Engineer: The target is a PadR family transcriptional regulator from Bacillus, possibly just one domain of it.

Target sequence: MLEYIILGLLHEESMSGYDLKKNIDHSIGFFYKSSFGSLYPALKRLEEKEWVSVKNVKGDSKNKKNYTIQNAGKVALFKWLEQPLQTTKNEHLVKIFFIDYLEKDKRLNLLKEFYYHLKNQKSKLQQVEEIVAVQTSQSSNSEEFYHRSSLLNYGVRHLEMEINWLEDLIKRKSNTCK

Starting minibinder: NDDDDDDDGGDSYRRQQRNYLASLRADLAWVRKLRRQNPGSFLEAMFSIAVELLEEMIREVEAFLAQ

In silico complex, binder last:
């Protein structure tokens, strides 16, 4: 994921590795943590793939390197953005951070697909929540299961929050063509 | 086993607990299937909590029936 975050930031503007770290921390840092120890190996891999180019920049810093996204890197970035949204490691939040790069029809389709995916997940989780509630009600020790079973309700409420947020995004006029 | 209070009521209750155990095992199998169908997802974590709950309920009924 870090490689695609770098490509997303460089798609907007060429910058140094230090500026990349600062931009990550100030923008995406709420839901994604990075370090210089992971950043520079990622930049090296991107350069080796020819997804970015590196230029030594004349200026105050003697070893300042400026990174620029290449056409192959843009293709890779957009291919990644067009894949289904996933909640693993907050990937969906990172993709939504960059989603305005996509054409309106493509981003609307991704948001709707994710919305229906979450609704399907909520339906499945509610079924399991009901099964556990029924089985718990038949247990002689129902009170000992209360707090752990409440985590299933937490999961339903979490999905409800994301579903409601996506409804607002989907209804936004800038995402609707007609 | 031959306590005055439990002779007939005990057999009915133990039969009810065996039926309950069968229901728990069926539901556990179904939730495990759902978990396998949703690997690496939020649902896998949630269904794992449900599996642990059902497993604990099963252990309690099994412990009772072993007496």
């Amino acid at each position: 994921m870090l490689e695609y975050i770098i490509l997303g930031l460089l798609h907007e503007e060429s910058m140094s590795g230090y500026d990349l770290k600062k931009n990550i921390d100030h923008s995406i840092g709420f839901f994604y943590k990075s370090s210089f120890g992971s950043l520079y190996p990622a930049l090296k891999r991107l350069e080796e793939k020819e997804w970015v180019s590196v230029k030594n920049v004349k200026g105050d810093s003697k070893n300042k390197k400026n990174y620029t996204i290449q056409n192959a890197g843009k293709v890779a970035l957009f291919k990644w953005l067009e894949q289904p949204l996933q909640t693993t490691k907050n990937e969906h939040l990172v993709k939504i951070f960059f989603i305005d790069y996509l054409e309106k029809d493509k981003r609307l389709n991704l948001l709707k697909e994710f919305y229906y995916h979450l609704k399907n997940q909520k339906s499945k989780l509610q079924q399991v929540e009901e099964i556990v509630a029924v089985q718990t009600s038949q247990s002689s020790n129902s009170e000992e299961f209360y707090h752990r079973s409440s985590l299933l309700n937490y999961g339903v409420r979490h999905l409800e929050m994301e579903i409601n947020w996506l409804e607002d995004l989907i209804k936004r006029k800038s995402n609707t063509c007609k | 086993n031959d306590d005055d209070d439990d002779d007939d009521g005990g057999d009915s209750y133990r039969r009810q607990q065996r039926n309950y155990l069968a229901s728990l095992r069926a539901d556990l199998a179904w939730v495990r299937k759902l978990r396998r169908q949703n690997p690496g997802s939020f649902l896998e974590a949630m269904f794992s909590i449900a599996v642990e709950l059902l497993e604990e309920m099963i252990r309690e009924v099994e412990a009772f029936l072993a007496q």

Analyst: All structures and changes in binding here are predictions, not measurements.

Engineer: What does S41Q+L43F+L53R do to the binder?

Analyst: It is expected to be a much weaker binder. On the binder's second helix, L53 rests against target F145, R148 and S149, whereas arginine only hydrogen-bonds to the backbone of target N141. F43 trades target K124 for L159, and Q41 makes no lasting contact. Lost packing at 53 is a plausible cause, though the substitutions aren't separated.

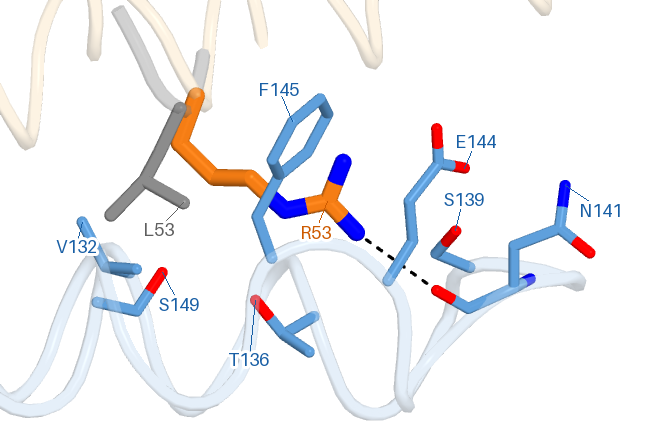
L53R near target N141, F145 and S149, with the old side chain gray, the new one orange and target residues blue. In every panel, a dashed line is a polar contact in that particular model; the discussion ignores those that don't recur across predictions.

Engineer: And A50V+L53K+E60L?

Analyst: That underperforms badly in silico. Lysine keeps only target F145 among the leucine's partners, and L60 gives up the glutamate's hydrogen bond to target N141. V50 reaches beyond target L152 to V128 and V132, but the added contact could mean crowding.

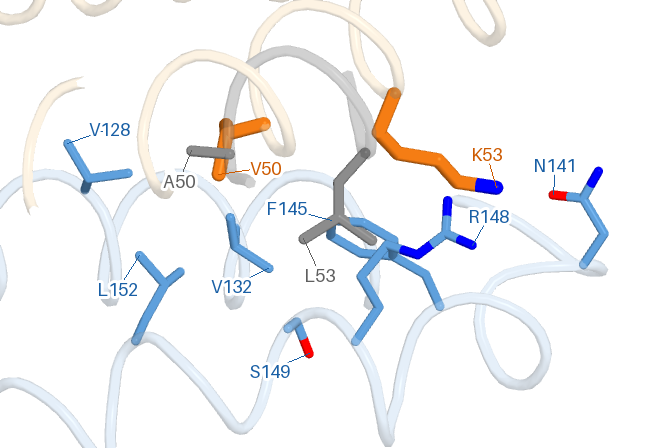
A50V and L53K with target V128, V132, F145 and L152.

Engineer: How does Y20H+L53Y+M57E fare?

Analyst: It is far inferior by the score, with no reliable placement on the target. In the parent sequence, Y20 on the first helix hydrogen-bonds to the backbone of target Q135 and lies against Q138 and S139. Binder M57 covers target Q135, T136 and F145, where a partly buried charge could be costly.

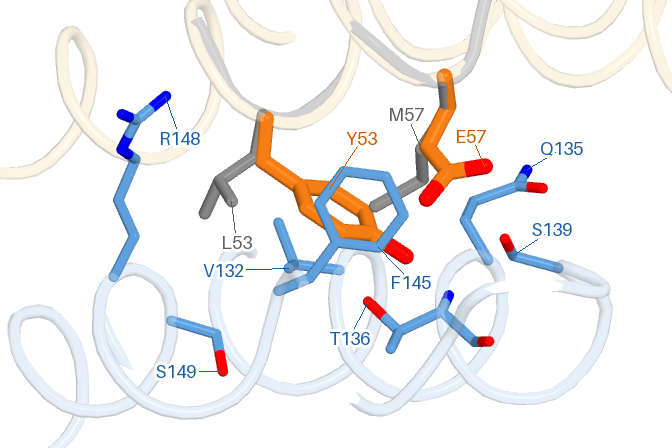
L53Y and M57E, laid onto the parent's pose, near target Q135, T136 and F145.

Engineer: What about Y20Q+L53N?

Analyst: This is a much poorer predicted binder, and its position on the target is uncertain. Polar amides replace an aromatic ring and a leucine, so I suspect too much nonpolar packing surface is lost.

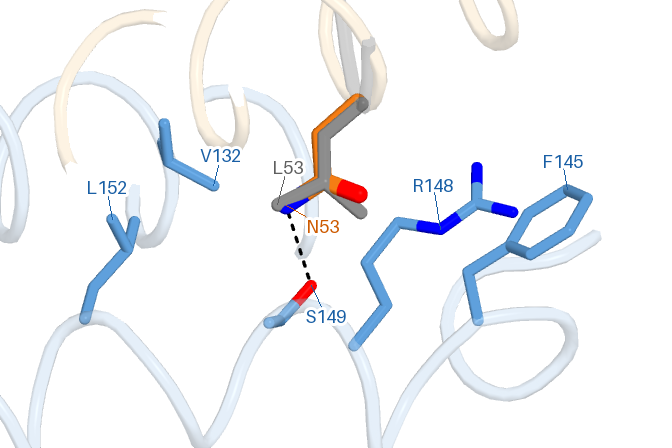
L53N with target F145, R148 and S149.

Engineer: And Y20W+L53I, at the same positions?

Analyst: That is predicted to improve binding, and it becomes the parent sequence. W20 still lies against target Q138 and S139, and hydrogen-bonds to both Q135 and Q138. I53 keeps the leucine's partners and adds target V132. A broader ring and a differently branched aliphatic chain seem to fit well, though either could account for the gain.

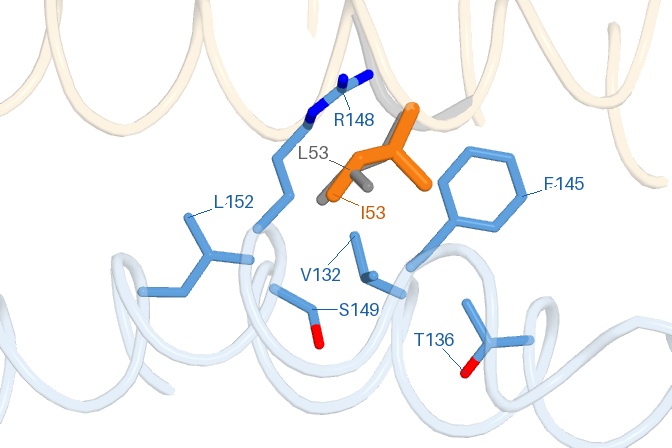
L53I among target V132, F145, R148 and S149.

Engineer: What happens with V31A+I49D+A50V?

Analyst: It falls far below the parent sequence by the score, and no dependable complex emerges. Binder V31 had touched target V128 and I131, while I49 lay on R148, L151 and L152. Alanine probably leaves a gap, and aspartate would put charge beside those leucines despite the nearby arginine.

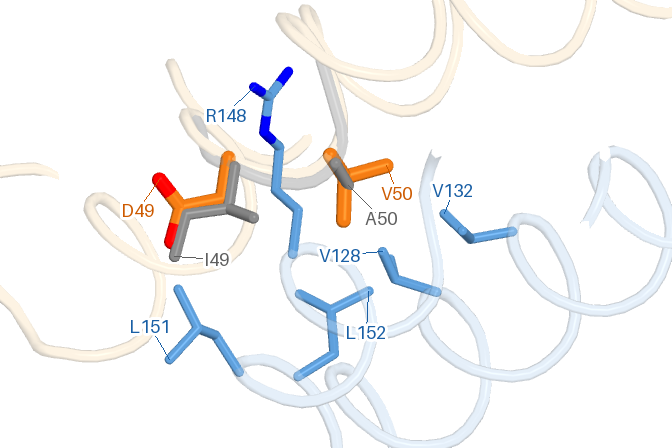
A50V and I49D, laid onto the parent's pose, near target R148, L151 and L152.

Engineer: How about N38D+F47W?

Analyst: The pair is predicted to impair binding. W47 meets target K124, L125 and V128, just as phenylalanine does. In the binder's loop, residue 38 goes from grazing target K124 to grazing Q121. These contacts don't explain the decline.

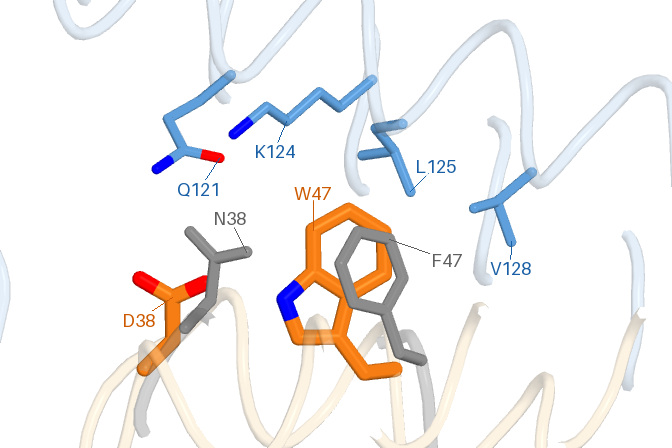
F47W and N38D near target Q121, K124, L125 and V128.

Engineer: What comes of W20N+D27Y+A50I?

Analyst: It is expected to be a far weaker binder, with no trustworthy arrangement on the target. The ring at 20 is gone, as is the aspartate that touches target I131 and hydrogen-bonds to Q135. Isoleucine may also be too bulky where A50 faces target L152.

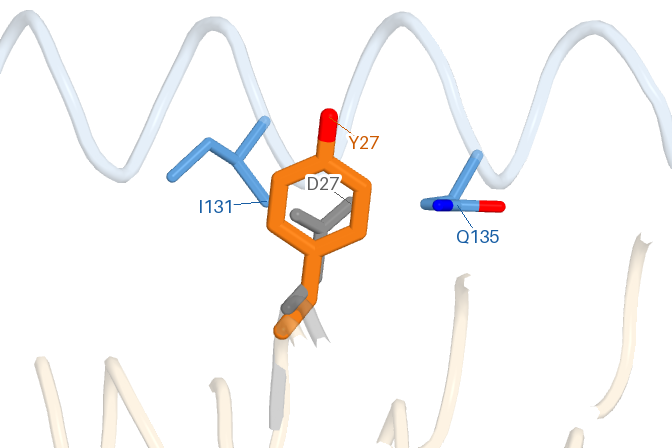
D27Y, laid onto the parent's pose, beside target I131 and Q135.

Engineer: And L24M+D27E+M57F?

Analyst: It underperforms by a wide margin in silico. M24 and E27 preserve their contacts with target Q135, and F57 adds target S139 to the methionine's partners. However, binder S23 loses its hydrogen bond to Q135, and W20 loses S139. The new ring may displace its neighbors, but that is an inference.

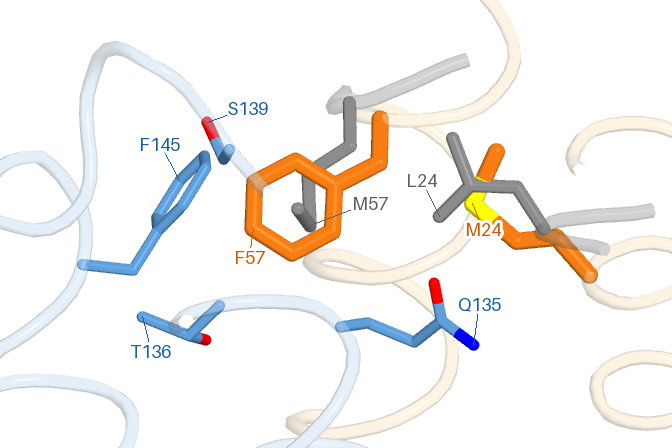
M57F and L24M around target Q135, T136, S139 and F145.

Engineer: What does F42H+E60R do?

Analyst: Predicted binding is about the same, so the parent sequence stays. Histidine loses the phenylalanine's packing against target G155, H158 and L159. Meanwhile, R60 replaces a like-charge approach to target E144 with a salt bridge. The effects may cancel, or both may be small.

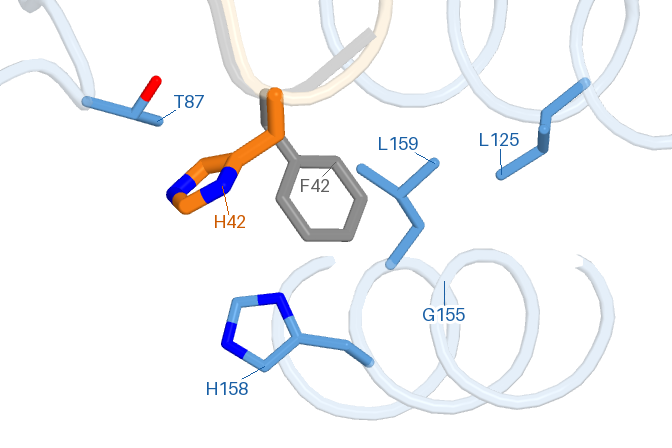
F42H near target G155, H158 and L159.

Engineer: How does F42Y+A50V+I53F compare?

Analyst: It is a much poorer predicted binder. Y42 only skims the patch that phenylalanine covers. F53 keeps target F145 and gains T136, but loses V132, R148 and S149. V50 again reaches target V128 and V132 while binder V31 and I49 lose contacts, which suggests the added bulk pushes the surfaces apart.

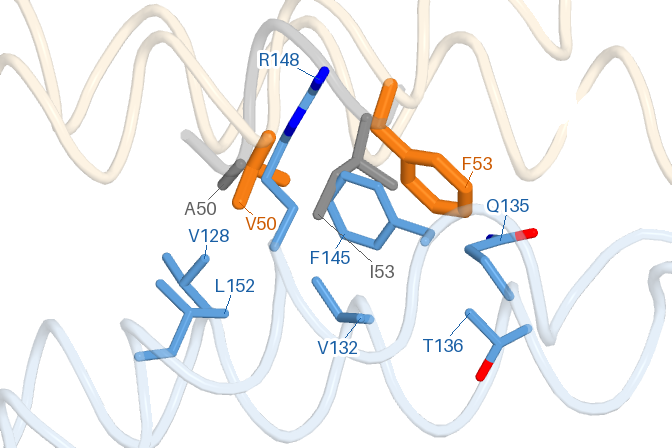
I53F and A50V with target V128, V132, T136, F145 and L152.

Engineer: And M46N+I53Y?

Analyst: That is predicted to impair binding severely. N46 keeps target L125 but loses L152. Y53 hydrogen-bonds to target T136, yet loses R148, and binder M57 comes off F145. The new bond apparently cannot make up for the disturbed packing.

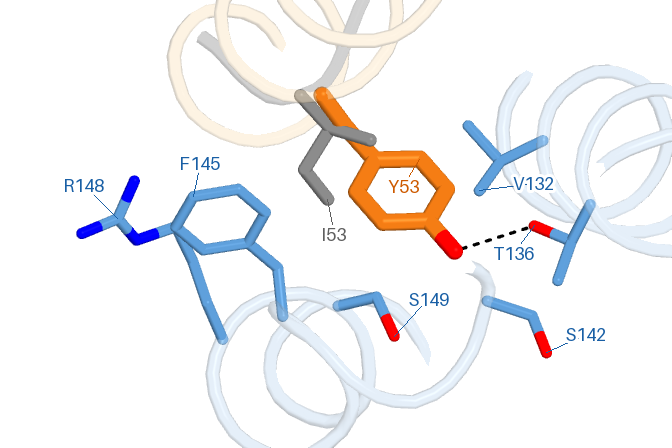
I53Y among target V132, T136, F145 and S149.

Engineer: What about M46V+F47Y?

Analyst: It performs about level with the parent sequence in silico and isn't kept. V46 retains target L125 and L152, so a smaller hydrophobic side chain seems adequate. Y47 holds target L125 and V128 but releases K124, which binder L34 picks up.

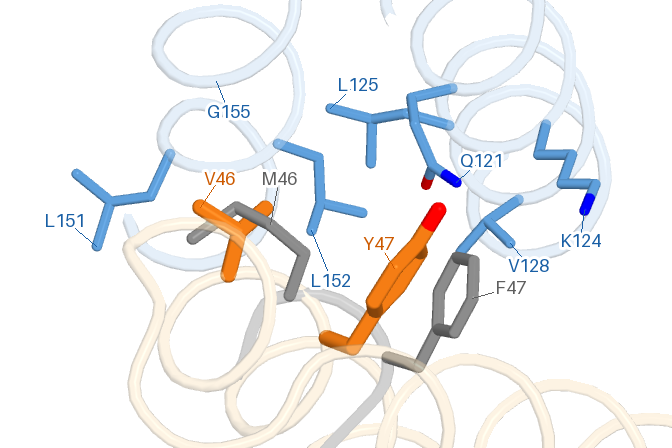
M46V and F47Y near target K124, L125, V128 and L152.

Engineer: What is the result of W30F+A45Q+M57L?

Analyst: It is superior by the score, and all three substitutions carry forward. On the first helix, F30 gives up the tryptophan's hydrogen bond to target Q127 but packs against both Q127 and I131. L57 keeps target Q135, T136 and F145, and residue 45 has no stable contact before or after. A snugger hydrophobic fit at 30 or 57 could be responsible.

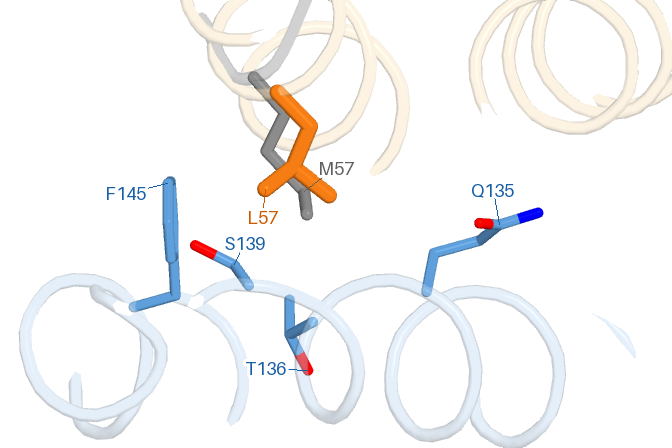
M57L against target Q135, T136 and F145.

Engineer: And L43V+F47Y+V61A?

Analyst: It is expected to be a stronger binder and becomes the parent sequence. V43 keeps target Q121 but leaves L125, and Y47 again cedes target K124 to binder L34. Binder N38 gains a hydrogen bond to Q121, and F42 adds target Y154. Residue 61 stays clear of the target. Since F47Y also appears in a design with no gain, the benefit may come from the other substitutions or the combination.

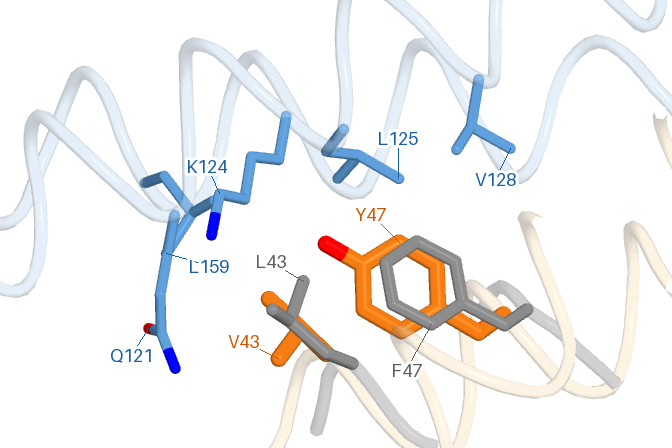
F47Y and L43V near target Q121, K124, L125 and V128.

Engineer: Which design is best overall?

Analyst: That one, which carries Y20W+W30F+L43V+A45Q+F47Y+L53I+M57L+V61A. It is a far better predicted binder than the start, with a confidently modelled interface.

Final sequence: NDDDDDDDGGDSYRRQQRNWLASLRADLAFVRKLRRQNPGSFVEQMYSIAVEILEELIREAEAFLAQ

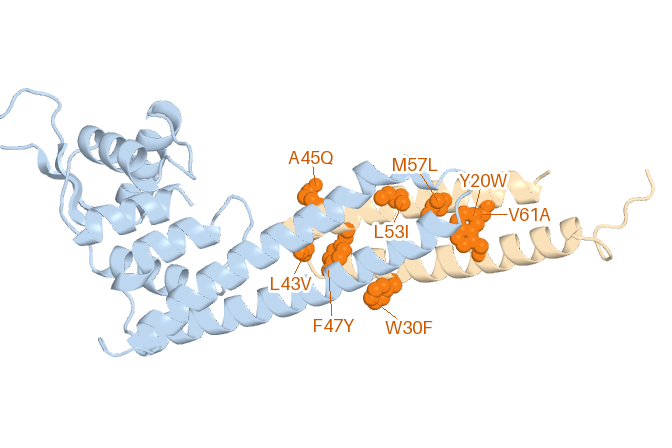
The whole final complex, with the target pale blue, the binder pale orange and side chains that differ from the start as orange spheres.

Engineer: So what does this target want from a binder?

Analyst: The predictions favor close hydrophobic packing bordered by hydrogen bonds, although no substitution appears alone. On the binder's second helix, that means isoleucine at 53 and leucine at 57 around target F145, with A50 and I49 against L152. A hydrophobic residue at 46 and phenylalanine or tyrosine at 47 cover target L125. V43 meets target Q121, and F42 lies by G155 and L159, though it may be replaceable.

On the first helix, they favor tryptophan at 20 beside target Q138 and S139, with S23 and D27 hydrogen-bonding to Q135. F30 and V31 cover target I131 and V128.

Avoid charged, polar or aromatic side chains at 53, enlarging A50, shrinking the ring at 20 or swapping it for an amide, and glutamate or phenylalanine at 57. Each appears only in designs predicted to bind much more weakly, even when it adds a contact.